The target is a ParE-like toxin domain protein of a type II toxin-antitoxin system from Methanomicrobia.

Target sequence: MIFSRTTMFELKFHPAVKKDLKKIGKSVAREIKDKHFRNIKENPSTSENLSHMFKGLKSYHFKSGTVEYRIIHEIYECENIVIVLLIGKRENLYSKLKRRID

Starting nanobody, numbered sequentially along its chain: EVQLVESGGGLVQAGGSLRLSCAASGFTVRYAAMDWYRQAPGKQRVVVASIGVFGYTFYSNSVKGRFTISRDNAKNTVYLQMNSLKPEDTAVYYCAAGGGGPGSPGSPAYWGQGTQVTVSS

This is the structural model for those sequences.
């Protein structure tokens, strides 16, 4: 039986994500807002789990041009919320995330 | 090796309070989503409280306003403060980690052995 889920998750953002979006540029930021945030809102559980150190965080992967990007988020299913924590390129993702948490 | 060890359970009168502790080893609670689940006799294990990596919290409707989840990163320990306890809170309480975030549909990868809480009327 297929459930009729018409309610998407509400996105909330860590304050530093605004700076992340500025750093990656207007074109990629627009792509994120128009497509990738919608994908996350519709089915955030399909994002990949981060490993070991960051238990419970999800990583949504996409490419824009030849560059690989990641959107790191946490799902709060009972409150129907996803909090976006970090947006950036694949490189040095875990060290960036640790610094943002610390 | 990941270990989670719960303590602080016991028998308490309705209206009373208890604080559960979950000592973690083999990982750092600072960087992990942590959960408290409970299982009443004959019932399924259900999440009652969660705390995310950035400190956002979730509570089931049955405990919201009465229970508080917190963590002490220096002691690598997660707490569940339980106030205004009711007989229906009687259950084995489990600490868990790695469930994909607070309220996530994913199952936690790591579980403690549980601590019994019994609330008498």
């Amino acid at each position: 039986m297929i459930f009729s889920r018409t309610t998407m998750f509400e996105l909330k953002f860590h304050p530093a994500v605004k700076k992340d979006l500025k750093k990656i540029g207007k074109s990629v930021a627009r792509e994120i807002k128009d497509k990738h945030f919608r994908n996350i809102k519709e089915n955030p559980s399909t994002s990949e789990n981060l490993s070991h150190m960051f238990k419970g965080l999800k990583s949504y992967h996409f490419k824009s041009g030849t560059v690989e990007y990641r959107i790191i988020h946490e799902i709060y299913e009972c409150e129907n919320i996803v909090i976006v924590l970090l947006i950036g390129k694949r490189e040095n993702l875990y060290s960036k995330l640790k610094r943002r948490i610390d | 090796e990941v270990q989670l060890v719960e303590s602080g359970g016991g028998l308490v009168q309705a209206g009373g309070s208890l604080r559960l502790s979950c000592a973690a080893s083999g990982f750092t609670v600072r960087y992990a989503a942590m959960d408290w689940y409970r299982q009443a006799p004959g019932k399924q294990r259900v999440v009652v409280a969660s705390i995310g990596v950035f400190g956002y919290t979730f509570y089931s409707n049955s405990v919201k306003g009465r229970f508080t989840i917190s963590r002490d990163n220096a002691k690598n320990t997660v707490y569940l403060q339980m106030n205004s306890l009711k007989p229906e809170d009687t259950a084995v309480y489990y600490c868990a980690a790695g469930g994909g975030g607070p309220g996530s549909p994913g199952s936690p990868a790591y579980w403690g052995q549980g601590t019994q809480v019994t609330v008498s009327s």

All structures and binding outcomes described here are computed, not measured.

The first candidate is Val53Leu/Gly100Tyr. The binder's Val53, in CDR2, rests against target Leu57, Glu74 and Ile101, with a hydrogen bond from its backbone to Glu74, while Gly100 in CDR3 only grazes the target. The pair is expected to weaken the complex greatly, so the starting design remains the parent. No reliable pose emerges, and crowding by either larger side chain is only a guess.

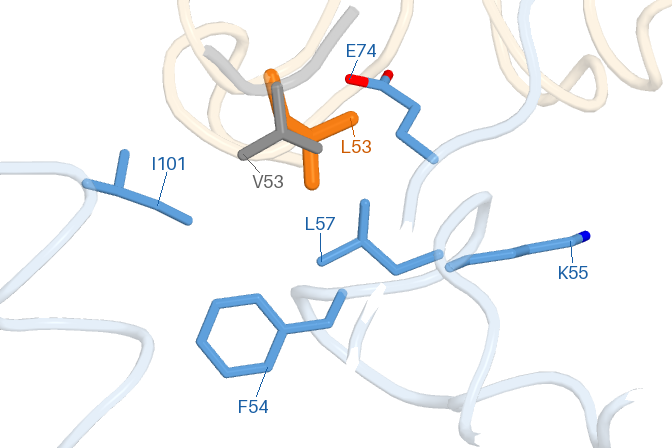
Val53Leu near target Leu57, Glu74 and Ile101, with the old side chain gray, the new one orange and target residues blue. Here and below, any dashes link polar atoms that lie close in one sampled model; a bond that most other predictions lack is treated as absent in the text.

Arg30Gln/Ala33Glu alters CDR1, where Arg30 hydrogen-bonds to the backbone of target Ile101 and Ala33 pairs backbone to backbone with target Lys55. Relative to the parent, the predicted association is weaker. Gln30 bonds to target Asp102 instead, and Glu33 loses the backbone pairing, perhaps because its carboxylate sits poorly near target Glu74.

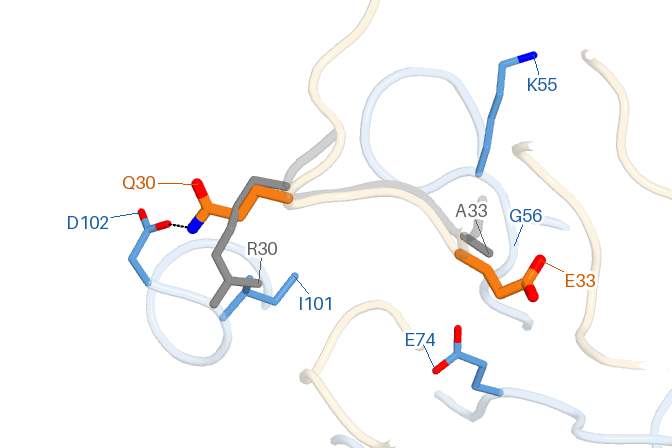
Arg30Gln/Ala33Glu with target Lys55, Glu74, Ile101 and Asp102.

Phe54Lys replaces a CDR2 ring that lies among target His14, Leu85, Arg100 and Ile101. Versus the parent, this variant is predicted to be much the weaker binder. It has no dependable pose. Lysine lacks the ring's broad nonpolar face and brings a like charge toward target Arg100, and both probably count against it.

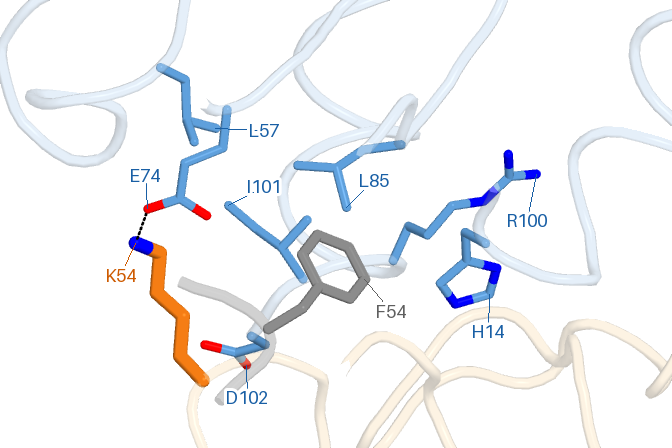
Phe54Lys among target His14, Leu85, Arg100 and Ile101.

Pro102Arg/Ser104Thr changes CDR3, where Pro102 contacts target Glu74 and Tyr76, and Ser104 brushes target Ile75 and Glu77. The pair is expected to strengthen the complex, and this candidate becomes the parent. Arg102 lies against target Tyr76, hydrogen-bonds to it and pairs with the backbone of target Glu77. Elsewhere, binder Arg30 trades target Ile101 for a salt bridge to Asp102. The backbone NH that proline lacks may help, although neither change is tested alone.

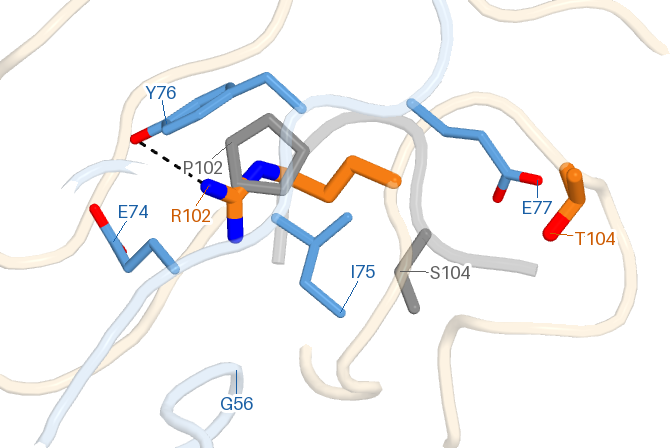
Pro102Arg/Ser104Thr beside target Glu74, Tyr76 and Glu77.

Phe54Leu/Phe58Tyr involves two CDR2 rings: Phe54, in its site around target Leu85, and Phe58, which touches target Tyr76, Glu79 and Ile83. The modelled association weakens relative to the parent. Leu54 keeps only target Leu85, and Tyr58 shifts to target Cys78. Nonpolar character alone may be insufficient at binder position 54, though the tyrosine could share the blame.

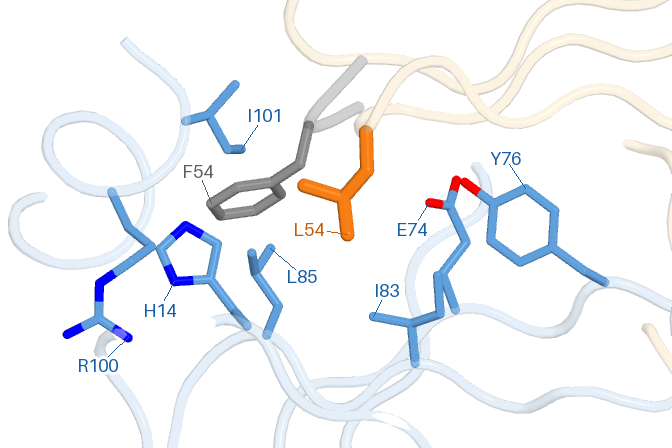
Phe54Leu with target His14, Leu85, Arg100 and Ile101.

Phe27His/Val53Ile replaces a CDR1 ring lying on target Lys55 and enlarges the valine beside target Leu57, Glu74 and Ile101. This variant is predicted to bind far more weakly than the parent. His27 makes no lasting contact, Ile53 loses target Glu74, and binder Tyr31 and Ala33 both lose their backbone bonds to target Lys55. Either change might unseat CDR1.

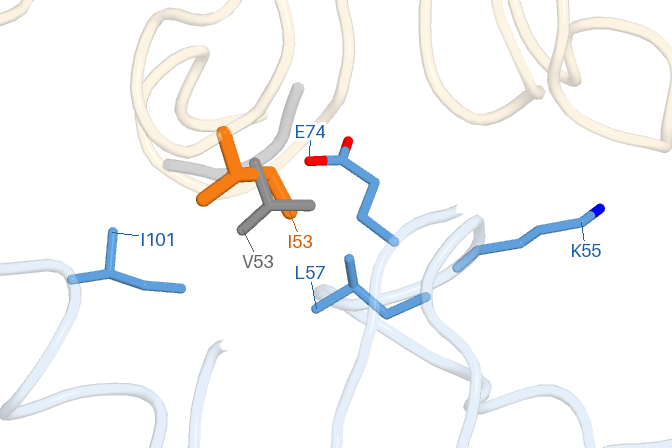
Val53Ile with target Lys55, Leu57, Glu74 and Ile101.

Gly100Ile/Gly103Asn gives side chains to two CDR3 glycines. Gly100 skims target Lys58 and Ile75, and Gly103 has no regular partner. The changes are expected to leave the strength of the complex about the same, and the parent is kept. Ile100 makes no lasting contact and Asn103 only brushes target Glu77, so both probably lie at the margin of the interface.

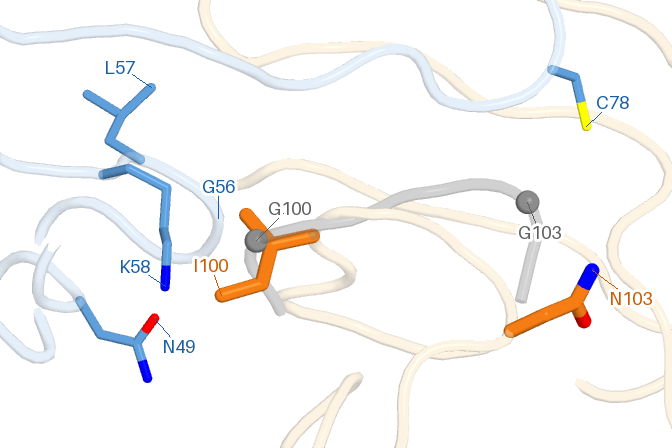
Gly100Ile/Gly103Asn with target Gly56, Lys58 and Cys78.

Ala32Glu/Val53Tyr changes a CDR1 alanine that contacts target Lys55, along with the CDR2 valine beside target Leu57, Glu74 and Ile101. Relative to the parent, the computed association is much weaker. Tyr53 reaches target Phe54 and the Lys55 backbone but leaves Glu74 and Ile101, while binder Glu32 finds no steady partner and Tyr31 loses its backbone bond. Every larger residue tried at position 53 accompanies a large loss, which suggests a tight space, though each comes with a second change.

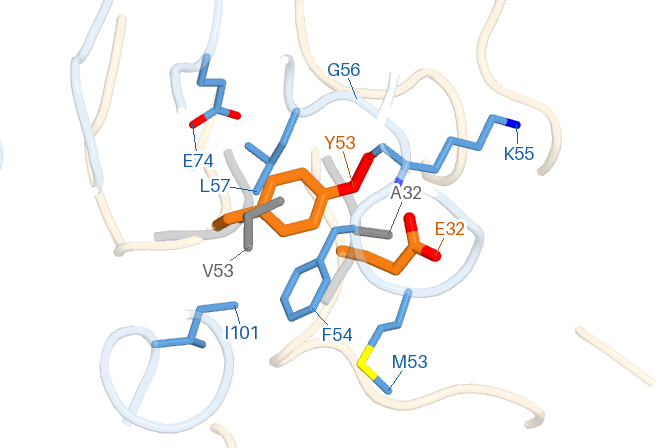
Ala32Glu/Val53Tyr with target Phe54, Lys55, Leu57, Glu74 and Ile101.

Tyr31Ile/Tyr110Gln replaces two tyrosines. Tyr31 in CDR1 lies among target Met53, Phe54, Lys98, Ile101 and Asp102 and hydrogen-bonds to the last, while Tyr110 in CDR3 rests on target Lys55. Versus the parent, the variant is predicted to be a far weaker binder. Ile31 retains only target Met53, Gln110 holds no contact, and binder residues 27, 32 and 33 all let go of target Lys55. Isoleucine has neither tyrosine's reach nor its hydroxyl, which may loosen the whole of CDR1, although the effect of Gln110 cannot be separated.

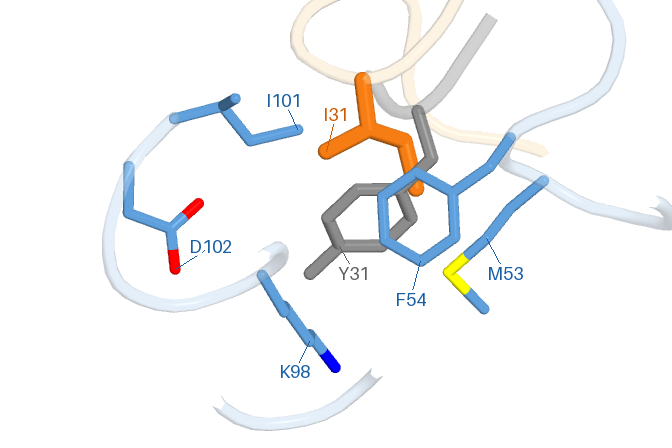
Tyr31Ile with target Met53, Phe54, Lys98, Ile101 and Asp102.

Phe58Trp/Gly98Asn enlarges the ring that touches target Tyr76, Glu79 and Ile83, and alters a CDR3 glycine lying just within reach of target Lys55 and Gly56. The pair is expected to weaken the complex greatly. Trp58 contacts target Cys78 and Glu79 but no longer Tyr76 or Ile83, and Asn98 merely grazes target Lys55. The indole may be too large for the phenyl ring's place, or the loop may need glycine's flexibility at position 98.

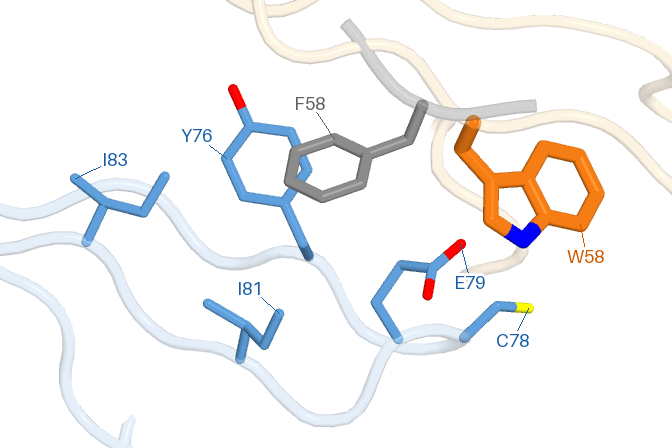
Phe58Trp with target Tyr76, Cys78, Glu79 and Ile83.

Ala33Val/Thr104Val introduces two valines. Ala33 meets the target only through its backbone bond to Lys55, and Thr104 lightly touches target Glu77. Relative to the parent, the predicted association is stronger, and both changes are carried forward. Val33 keeps the backbone bond and adds contacts with target Gly56 and Glu74, while Val104 remains in light contact with Glu77. Binder Tyr31 gains a hydrogen bond to target Lys98 and loses its backbone bond to Lys55. The contacts suggest that Val33 fills a small gap, but the change is not isolated.

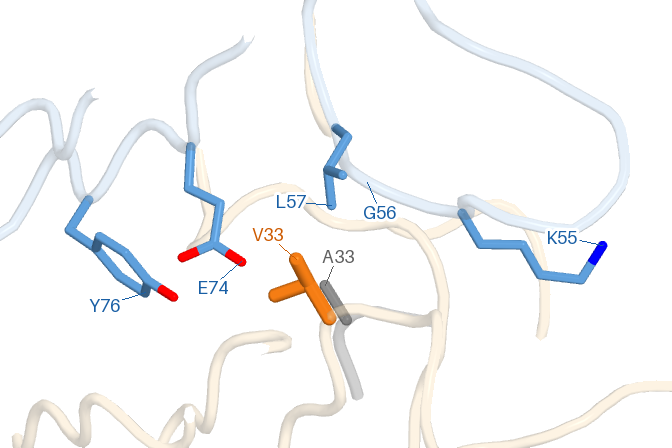
Ala33Val with target Lys55, Gly56 and Glu74.

Gly52Arg/Val104Lys places positive charges at a CDR2 glycine, whose backbone hydrogen-bonds to target Tyr76, and at the valine near target Glu77. Versus the parent, this is predicted to be much the weaker binder. No trustworthy pose is available to explain the result. Despite the acidic target residues nearby, there may simply be no room for arginine where glycine approaches so closely.

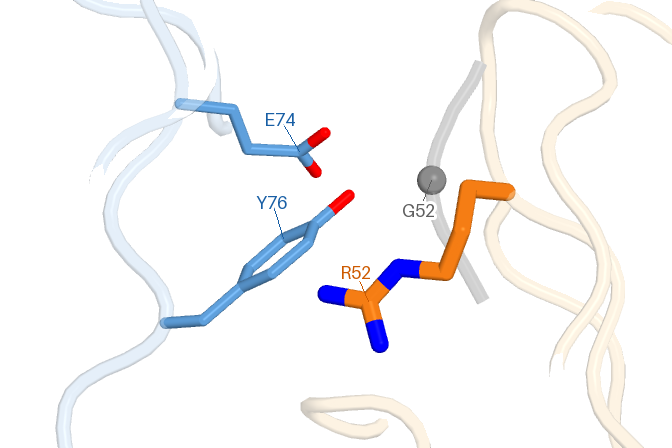
Gly52Arg with target Glu74 and Tyr76.

Val33Ser/Phe58Arg replaces the valine lying on target Gly56 and Glu74 and the ring now touching target Tyr76, Glu79, Ile81 and Ile83. A much weaker complex is expected. Ser33 keeps only the backbone bond. Arg58 forms a salt bridge with target Glu79 but leaves both isoleucines, and the hydrogen bonds from binder Tyr31 to target Lys98 and from binder Gly52 to target Tyr76 disappear. New ion pairs, including one between binder Arg102 and target Glu77, apparently do not repay these losses.

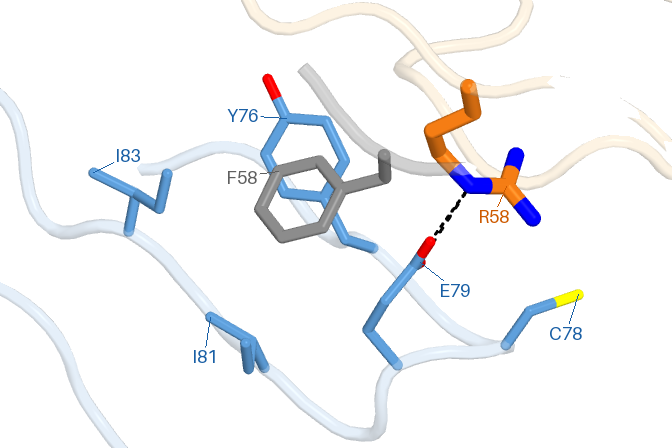
Phe58Arg with target Tyr76, Glu79, Ile81 and Ile83.

Arg102Ile changes a CDR3 residue that, in the present parent, only skims target Ile75, Glu77 and Cys78. Relative to the parent, the modelled association weakens. Ile102 settles against target Tyr76 and Cys78, so direct contacts do not explain the loss. Arginine may contribute through longer-range attraction to target Glu74, Glu77 and Glu79.

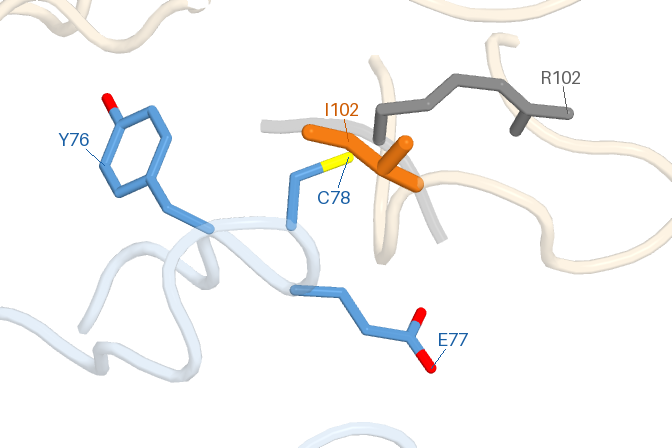
Arg102Ile with target Tyr76, Glu77 and Cys78.

Phe54Gly/Tyr56Thr replaces two CDR2 aromatics, the first lying among target His14, Leu85, Arg100 and Ile101 and the second on target Ile83. Versus the parent, the variant is predicted to bind far more weakly. It cannot be placed reliably on the target. Loss of buried nonpolar surface is a plausible cause, in keeping with the other replacements of binder Phe54.

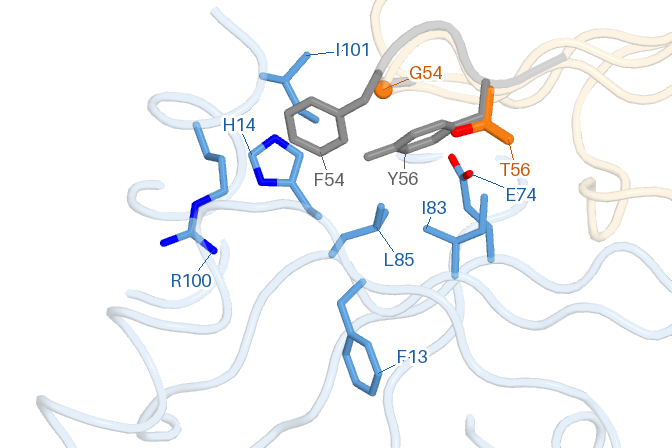
Phe54Gly/Tyr56Thr laid onto the parent's pose, with target His14, Ile83, Leu85, Arg100 and Ile101.

Tyr110Glu replaces the CDR3 ring resting on target Lys55. The change is expected to strengthen the complex, and this candidate becomes the parent. Glu110 still lies against target Lys55. No salt bridge is seen, but a negative charge beside the lysine probably gives a more favorable electrostatic match.

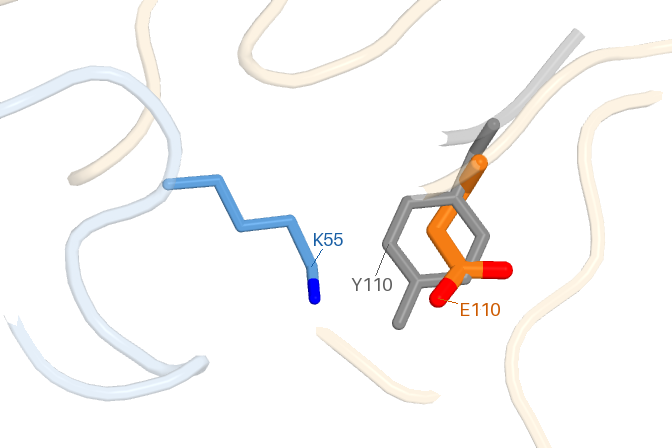
Tyr110Glu beside target Lys55.

Val33Ser/Val104Thr puts hydroxyl groups at two positions. Val33 contacts target Gly56 and Glu74, and Val104 now rests on target Glu77 and hydrogen-bonds to it through its own backbone. Relative to the parent, the predicted association is much weaker. Ser33 adds a hydrogen bond to the backbone of target Lys55 but gives up the valine's packing, Thr104 loses steady contact, and binder Tyr31 loses its bond to target Lys98. Both candidates with Ser33 fare badly, which suggests that nonpolar bulk matters more here than an extra polar bond, although each carries another change.

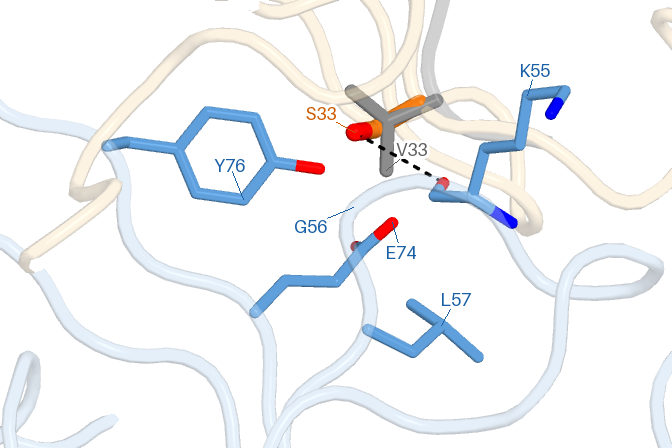
Val33Ser with target Lys55, Gly56 and Glu74.

The best design overall is Ala33Val/Pro102Arg/Ser104Val/Tyr110Glu. It is predicted to bind far better than the starting nanobody, and its interface is modelled with confidence.

Final sequence: EVQLVESGGGLVQAGGSLRLSCAASGFTVRYAVMDWYRQAPGKQRVVVASIGVFGYTFYSNSVKGRFTISRDNAKNTVYLQMNSLKPEDTAVYYCAAGGGGRGVPGSPAEWGQGTQVTVSS

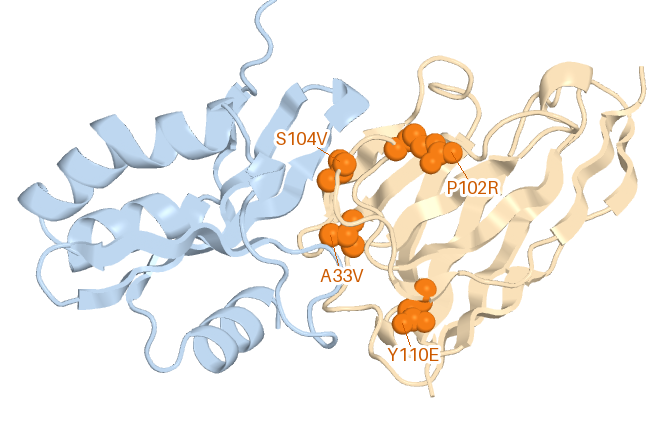
The whole final complex, with the target pale blue, the binder pale orange and the side chains that differ from the start as orange spheres.

The predictions favor a binder whose CDR1 and CDR2 carry most of the interface through closely fitted aromatic rings. Binder Tyr31 spans target Met53, Phe54 and Ile101 and hydrogen-bonds to Lys98 and Asp102. Binder Phe54 occupies the site formed by target His14, Leu85, Arg100 and Ile101, while binder Tyr56 and Phe58 cover the surface around target Tyr76, Glu79 and Ile83. Between these rings, compact residues are favored: valine at binder positions 33 and 53 and glycine at 52, whose backbones bond to target Lys55, Glu74 and Tyr76 respectively.

Around this core, the predictions favor complementary charge, with binder Arg30 at target Asp102, binder Arg102 near the acidic stretch around target Glu77, and binder Glu110 joining Phe27 and Ala32 at target Lys55. Valine suits binder position 104, and positions 100 and 103 show no gain from the side chains tried. With the caution that most changes come in pairs, the predictions argue against added bulk at binder positions 52, 53 and 58, polar residues at 33, loss of the rings at 31 and 54, and giving up nonpolar packing for a new hydrogen bond or salt bridge.